Student: The target is antibiotic biosynthesis monooxygenase from Actinomycetes, with this sequence: MPYVHVAHTPGQSLADYRAVAAEAVGDDPPQGLLVSIAGDADGALHTVDVWDSQASADRFAAERLFPAFQKTGRGPGAEATYVVFETDQVSLDGGAR

The starting design is an 84-residue minibinder: PVKIPYKVKGKEYEIEVEFDDDIDEDDEKELLKDLKKFLKKIDKKPIDDEIFDDFIKLFKKFSEKDLKITQGIFILFNFVFFSN

Folding the sequences together gives this model.
């Protein structure tokens, strides 16, 4: 089941996102990542990541993302908020899925 | 939702976690026990690489058992490692 992770991180920007992604991803794309969107708005970083499963997303978080936050020192603060859900309603080409 | 008090550097805080509606009662009890142990440990010692490794183990265990807990655990990570 596709797994959607939406984050809103006040005080962070695309520069922070790119620094963390350079450490967490580099030239090794995360297995199971279907869509990754990030943008600045109103002094906050907004991200939407869609995974083929929660297992894929959580594996990336545990093995790569959390360590990258620690190494870069650019983790989100306590004011970050998250919405997570599973869905089969994922369409990128306007076709039915 | 379950509200769990804890301390960091003598200051009191509270985390709110929510489990899936269909979580096994014994699994919920074990996860809460493990979370409370972690929270007691971060009151007793500095936030270091050992605490980070313990957090990763905790996160993996929660992830295997429950989908909803993930929001609370991300917030806990942010608070423990980047707000104190």
């Amino acid at each position: 089941m596709p797994y959607v992770h939406v984050a809103h991180t006040p005080g962070q920007s695309l520069a922070d996102y790119r620094a963390v992604a350079a450490e967490a991803v580099g030239d090794d794309p995360p297995q199971g990542l279907l869509v990754s969107i990030a943008g600045d708005a109103d002094g906050a970083l907004h991200t939407v990541d869609v995974w083929d499963s929660q297992a894929s997303a959580d594996r990336f978080a545990a093995e790569r993302l959390f360590p990258a936050f620690q190494k870069t020192g650019r983790g989100p603060g306590a004011e970050a908020t998250y919405v997570v859900f599973e869905t089969d309603q994922v369409s990128l080409d306007g076709g039915a899925r | 939702p379950v509200k769990i008090p804890y301390k960091v550097k003598g200051k009191e805080y509270e985390i709110e976690v929510e489990f899936d509606d269909d979580i096994d009662e014994d699994d919920e009890k074990e996860l809460l026990k493990d979370l409370k142990k972690f929270l007691k440990k971060i009151d007793k010692k500095p936030i270091d690489d050992e605490i980070f490794d313990d957090f990763i183990k905790l996160f993996k265990k929660f992830s295997e058992k429950d989908l909803k807990i993930t929001q609370g655990i991300f917030i806990l990570f942010n608070f423990v490692f980047f707000s104190n």

Where do they meet?

Tutor: The binder's second and third helices lie against a helical stretch of the target that includes D58, A62, F66, F69 and Q70. The third also reaches target strand residues H5 and Y82 and the loop around P76. All structures and outcomes here come from computation, and none from experiment.

Student: The start is our incumbent, the best design so far. What happens with the binder edits F52→I and F81→L?

Tutor: That mutant ranks far lower. In the incumbent, binder F52 rests against target F66, P67 and Q70, and binder F81 also meets Q70. The mutant cannot be placed reliably, so its contacts are unknown. Smaller aliphatic side chains may cover this surface less well than rings, but the blame cannot be divided.

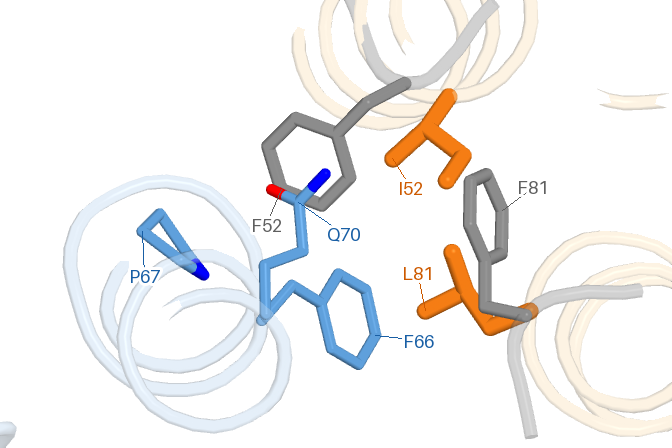
Binder edits F52→I and F81→L near target F66, P67 and Q70, with old side chains gray, new ones orange and target residues blue. These views use one predicted model apiece and draw its polar contacts as dashes; the text follows the consensus of the predictions, so the two can differ.

Student: What about K60→D with F77→W?

Tutor: It is a predicted loss. Binder K60 lies against target A62, which the shorter aspartate only grazes. Binder W77 keeps the phenylalanine's contacts with target F66 and F69. The cost could come from thinner packing, the reversed charge or the bulkier ring.

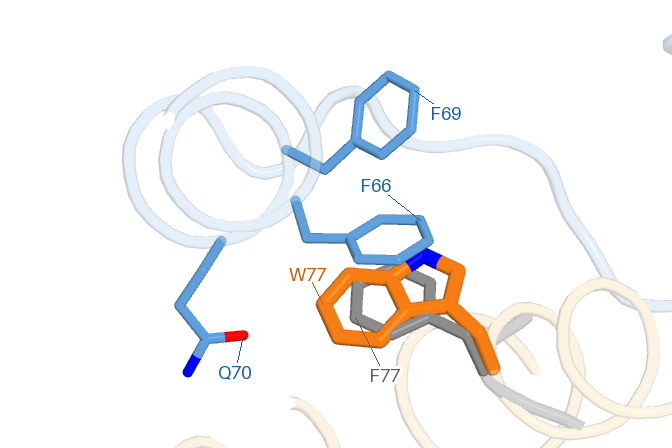
Binder edit F77→W beside target F66, F69 and Q70.

Student: And S63→H together with D66→S?

Tutor: The pair ranks lower. Binder S63 sits against target D58, while D66, in a binder loop, brushes target Q54. No dependable arrangement emerges for the mutant. Histidine may be too large for the serine's place, though that is only an inference.

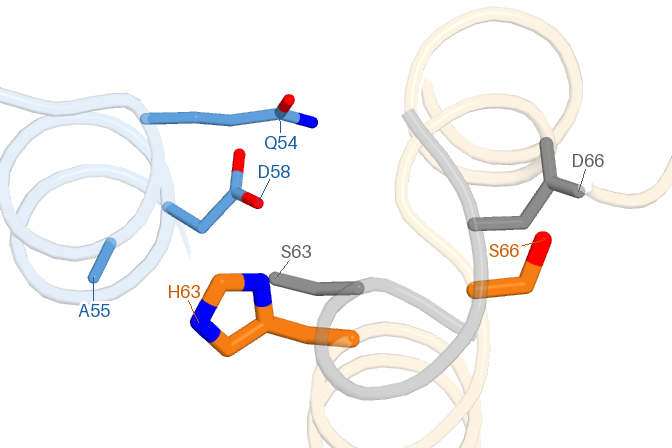
Binder edits S63→H and D66→S with target Q54, A55 and D58.

Student: How does F52→I fare alongside F55→V?

Tutor: The predicted loss is large. The original binder rings each touch target F66, and without them the binder's placement is uncertain. Isoleucine and valine are smaller and branch near the backbone, so they may both enclose that target ring poorly and suit the helix less.

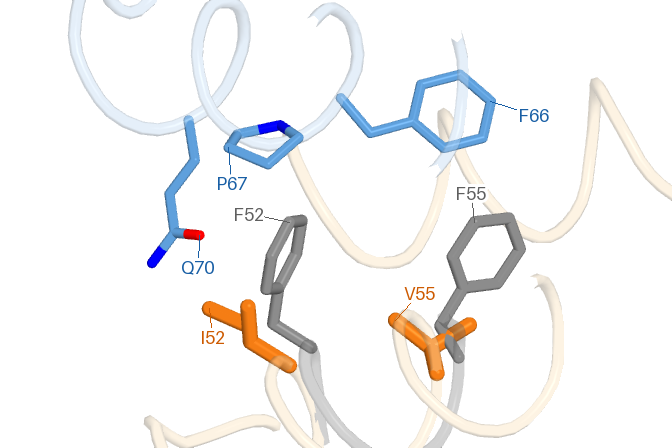
Binder edits F52→I and F55→V near target F66, P67 and Q70.

Student: What do F74→Y and F79→V do?

Tutor: They bring a large predicted gain, and this mutant becomes the incumbent. Binder Y74 meets target H5, F66 and Y82, as phenylalanine does, and binder V79 retains target A78. Elsewhere, binder F82 picks up target Q70. A hydroxyl may suit the partly polar surroundings of position 74, but such similar contacts explain little of the gain, and neither edit can be credited alone.

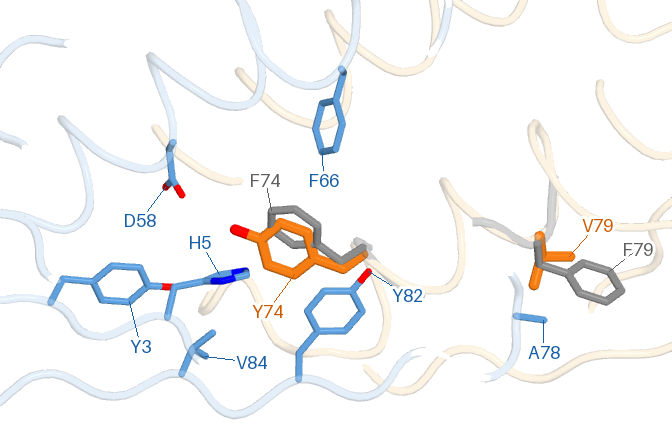
Binder edits F74→Y and F79→V among target H5, D58, F66, A78 and Y82.

Student: Suppose the edits are Y74→Q and N78→L.

Tutor: Then the design ranks far lower. Binder Q74 hydrogen-bonds to target H5 but gives up the ring's packing. Binder N78 lies along target P76 and G77, hydrogen-bonding to the G77 backbone and to Y82; leucine touches P76 and Y82 without those bonds. Binder T70 gains a bond to target Q54, while binder F81 loses target Q70. The new bonds apparently cannot repay what is lost.

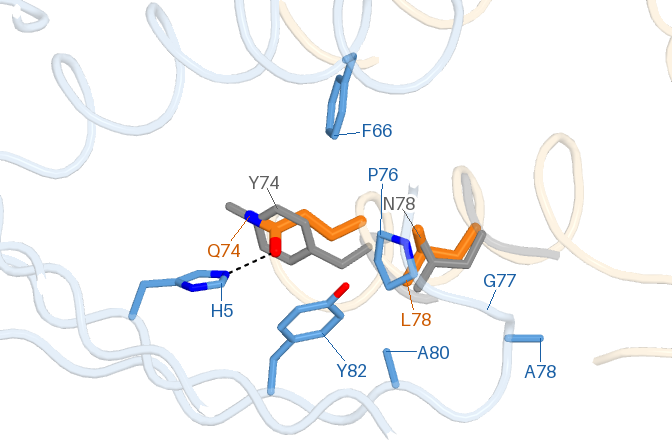
Binder edits Y74→Q and N78→L with target H5, F66, P76, G77 and Y82.

Student: Where does F52→I with F59→Y land?

Tutor: Far lower than the incumbent. Binder Y59 preserves the ring's contacts with target D58, A61, A62 and F66 and adds a hydrogen bond to D58. Binder I52, however, loses target F66 and P67, keeping only Q70, from which binder F81 and F82 withdraw. The lost packing is a plausible cause, though the tyrosine could contribute.

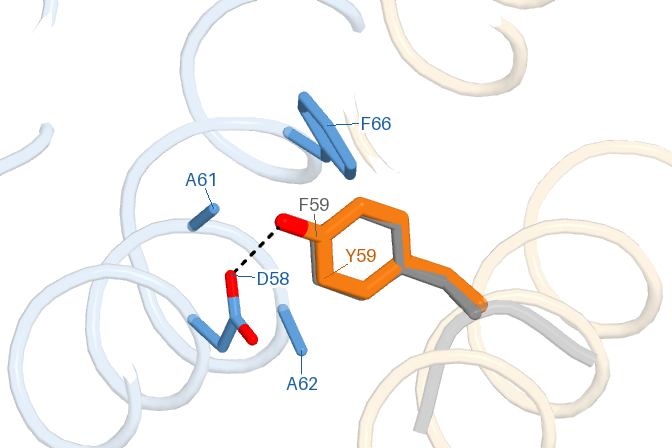
Binder edit F59→Y against target D58, A61, A62 and F66.

Student: And F52→V combined with N78→W?

Tutor: Another large predicted loss. Binder V52 likewise reaches only target Q70. Binder W78 lies against target F69 and P76 but lacks the asparagine's hydrogen bonds. Binder V79 also leaves target A78, and binder F82 leaves Q70. Extra bulk at one position does not seem to replace a close fit at another.

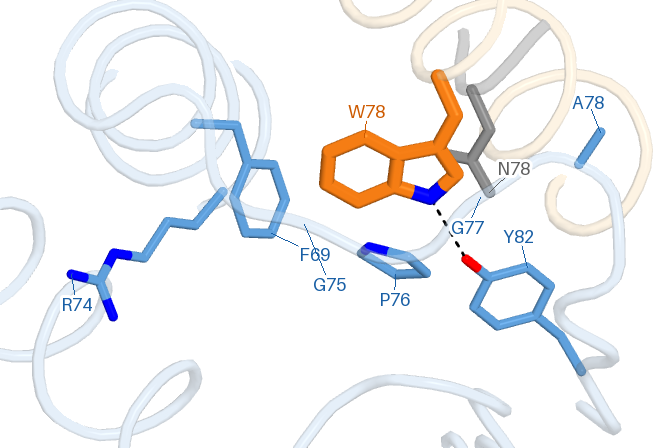
Binder edit N78→W near target F69, P76, G77 and Y82.

Student: What comes of Q71→N and N78→F?

Tutor: This mutant ranks lower. Binder Q71 rests on target Y82 and bonds to its backbone, whereas the shorter asparagine only skims Y82 and V84. Binder F78 trades hydrogen bonds for packing against target F69, P76 and Y82. Binder Y74 also loses target H5, and binder F82 loses target Q70. Each edit removes polar contact, so either could be responsible.

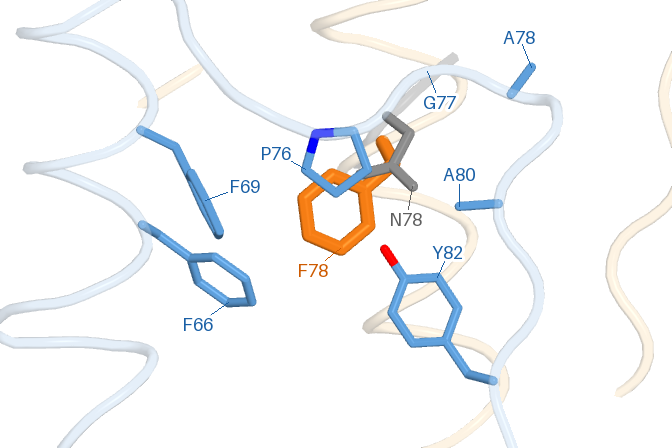
Binder edit N78→F beside target F69, P76, G77 and Y82.

Student: What about N78→T alone?

Tutor: It gives a predicted loss. Threonine touches target P76 and Y82, but the hydrogen bonds to Y82 and the G77 backbone disappear. Since this edit is isolated, it suggests that being small and polar is insufficient here: the reach and geometry of the amide probably matter.

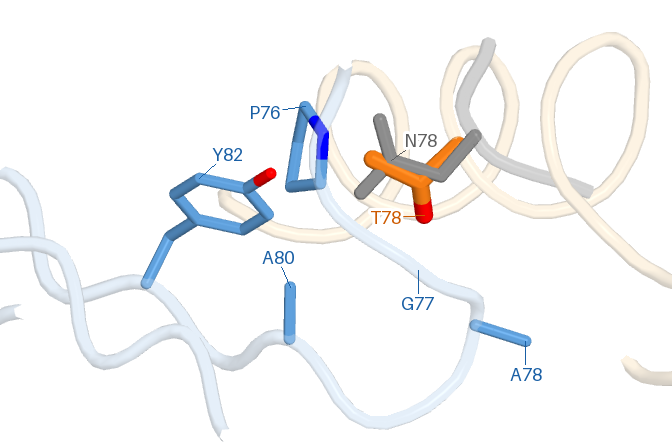
Binder edit N78→T with target P76, G77 and Y82.

Student: How do F52→E and F59→W compare with the incumbent?

Tutor: They rank far lower. Binder F52 and F59 normally share target F66, with F59 also covering target D58, A61 and A62. The mutant has no trustworthy bound model. A charge on a largely nonpolar patch could hurt, as could a larger ring pressed against the target helix.

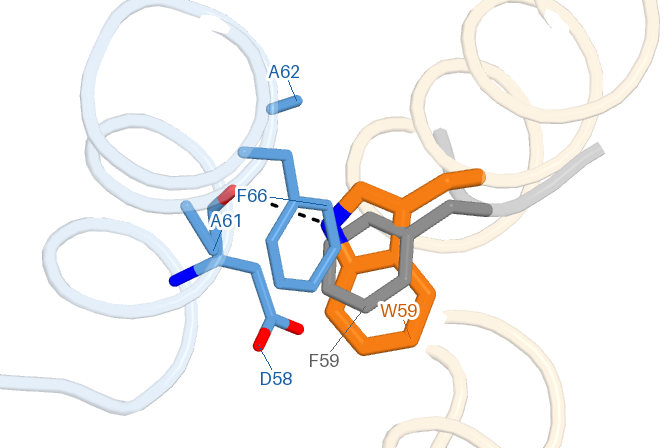
Binder edit F59→W by target D58, A61, A62 and F66.

Student: What does Y74→R do?

Tutor: The ranking is essentially unchanged, so the incumbent keeps its tyrosine. Arginine holds on to target H5 but loses F66 and Y82. Meanwhile, binder Q71 gains target V84 and binder F77 gains target Q70, which may compensate. An aromatic ring thus appears dispensable at position 74.

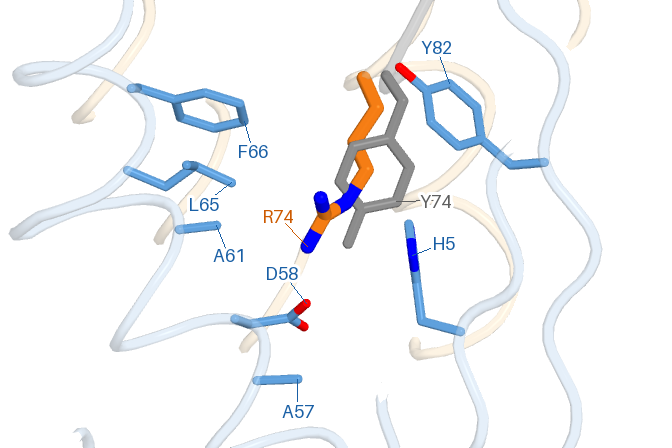
Binder edit Y74→R among target H5, D58, F66 and Y82.

Student: And D53→K?

Tutor: It ranks about level and is not carried forward. Neither aspartate nor lysine at this position in the binder's second helix makes lasting contact with the target, which probably explains why reversing the charge matters so little.

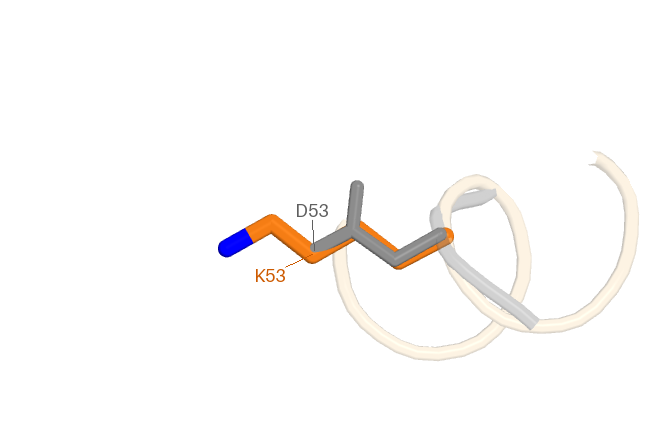
Binder edit D53→K, with no target residue near enough to show.

Student: What happens with L67→G and I73→L?

Tutor: The mutant ranks higher and takes over as incumbent. Binder L67 only grazes target Q54, whereas G67 hydrogen-bonds to it through the backbone. Binder position 73 has no persistent target contact either way, and binder F77 gains target Q70. Removing a side chain may let the backbone approach, but the effects of the two edits are not separated.

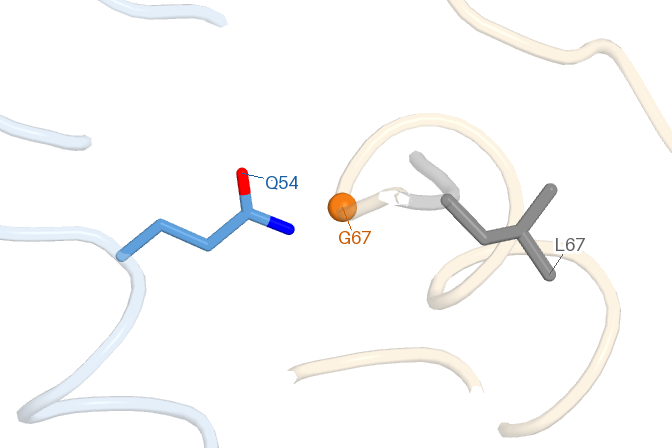
Binder edit L67→G next to target Q54.

Student: How does F81→A fare?

Tutor: A predicted loss follows. Alanine cannot reach target Q70 as binder F81 does. Binder F77 and F82 lose Q70 too, and binder Y74 loses target A61. Binder N78 gains a bond to the target G77 backbone and binder F82 meets target P76, yet these do not make up the difference. The ring at 81 may help seat its neighbours.

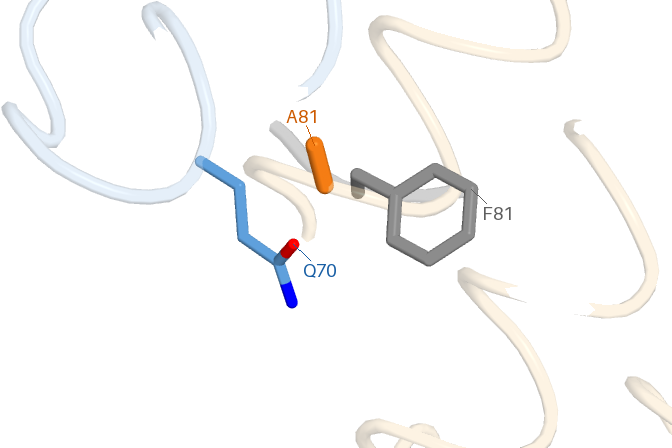
Binder edit F81→A facing target Q70.

Student: What about I56→M with F77→G?

Tutor: That combination ranks far lower. Binder I56 contacts target A62 and F66, and binder F77 spans target F66, F69 and Q70. Where the mutant sits is unresolved. Glycine removes a ring and can destabilize the middle of a helix, making it a natural suspect, although methionine is not cleared.

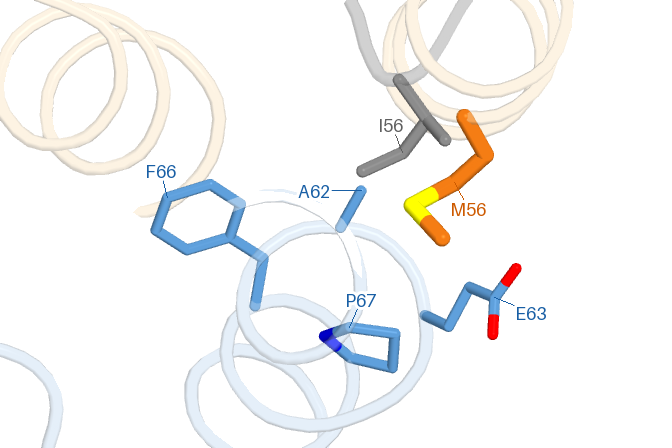
Binder edit I56→M near target A62, E63, F66 and P67.

Student: And I69→A?

Tutor: It yields a predicted gain and joins the incumbent. Neither side chain touches the target consistently, so the effect looks indirect. Binder Q71 exchanges its contacts with target Y82 for a hydrogen bond to target Y3, and binder S83 bonds to the backbone of target A78. The third helix may settle differently, but the contacts do not establish why.

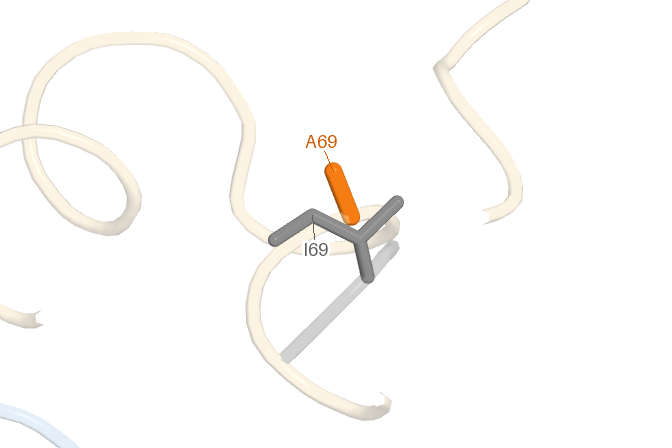
Binder edit I69→A, with no target residue close enough to draw.

Student: Where does Y74→L rank?

Tutor: Lower. In this incumbent, binder Y74 hydrogen-bonds to target D58 and lies against A61 and F66. Leucine touches target F66 and Y82 but cannot form that bond. Binder Q71 loses target Y3 and binder F77 loses target Q70, though binder N78 gains a bond to the target G77 backbone. Given that arginine is tolerated, a long side chain with a polar tip may be what suits position 74.

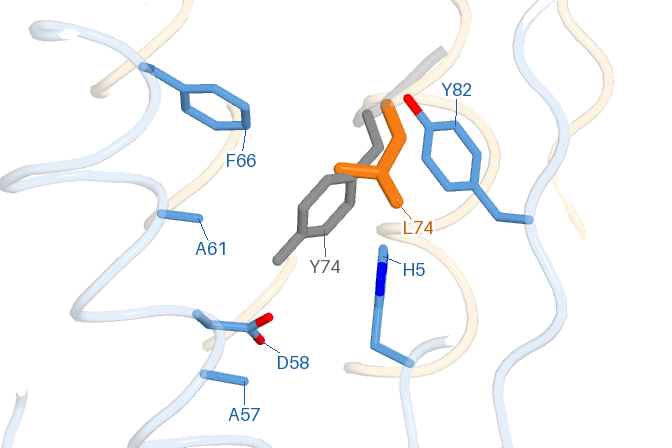
Binder edit Y74→L among target D58, A61, F66 and Y82.

Student: What do N78→F and S83→Q do together?

Tutor: They cause a large predicted loss. Binder F78 keeps target P76 and G77 and adds F69, but forfeits the hydrogen bond to target Y82. Binder Q83 loses the serine's bond to the target A78 backbone. Binder Q71 also releases target Y3, and binder F77 and F82 leave target Q70. Lost polar anchoring is a likely reason, with each edit's share unknown.

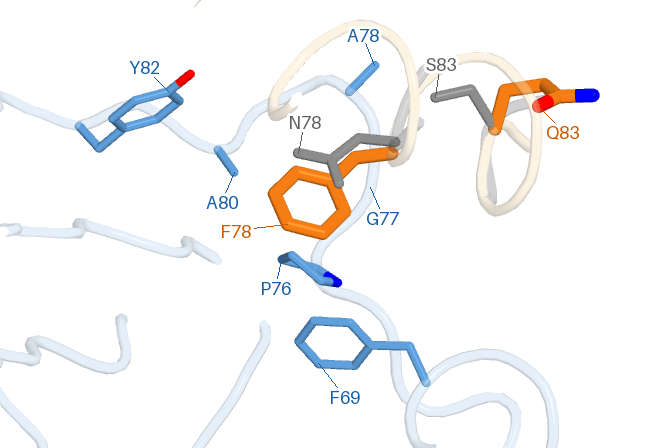
Binder edits N78→F and S83→Q with target F69, P76, G77, A78 and Y82.

Student: Which design is best overall?

Tutor: The one carrying L67→G, I69→A, I73→L, F74→Y and F79→V. It ranks far higher than the start, and its interface is predicted with confidence: PVKIPYKVKGKEYEIEVEFDDDIDEDDEKELLKDLKKFLKKIDKKPIDDEIFDDFIKLFKKFSEKDGKATQGLYILFNVVFFSN

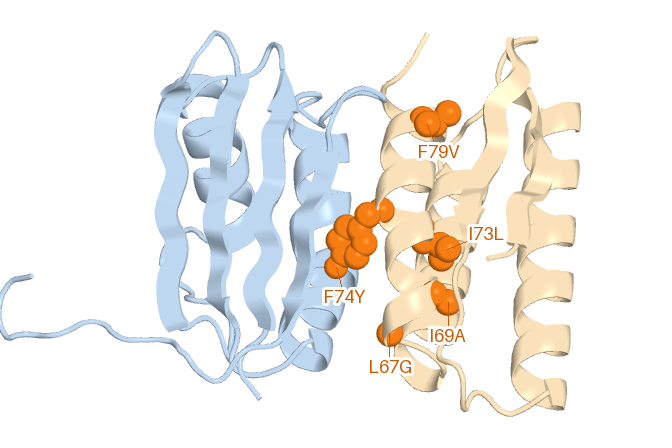
The whole final complex, with the target pale blue, the binder pale orange and side chains that differ from the start as orange spheres.

Student: So what does this target want from a binder?

Tutor: The predictions favor broad hydrophobic cover around target F66. Binder F52, F55, I56 and F59 supply it from the second helix, while binder F77, F81 and F82 extend it across target F69 and Q70. Phenylalanine is the choice to keep at the aromatic sites, although only F81 is tested alone, and the case for F52 rests on repeated losses in paired edits.

Around that patch, they favor well-placed polar groups: asparagine at binder 78 for target Y82 and the nearby loop, and a long, polar-tipped residue at binder 74, where tyrosine reaches target D58. Binder G67, Q71 and S83 add hydrogen bonds to target Q54, Y3 and the A78 backbone, respectively. Alanine is preferred to isoleucine at binder 69, even without direct contact.

They disfavor mutants that shrink the rings at binder 52, 55, 77 or 81, put leucine at 74, or trade the amide at 78 for hydrophobic bulk or threonine.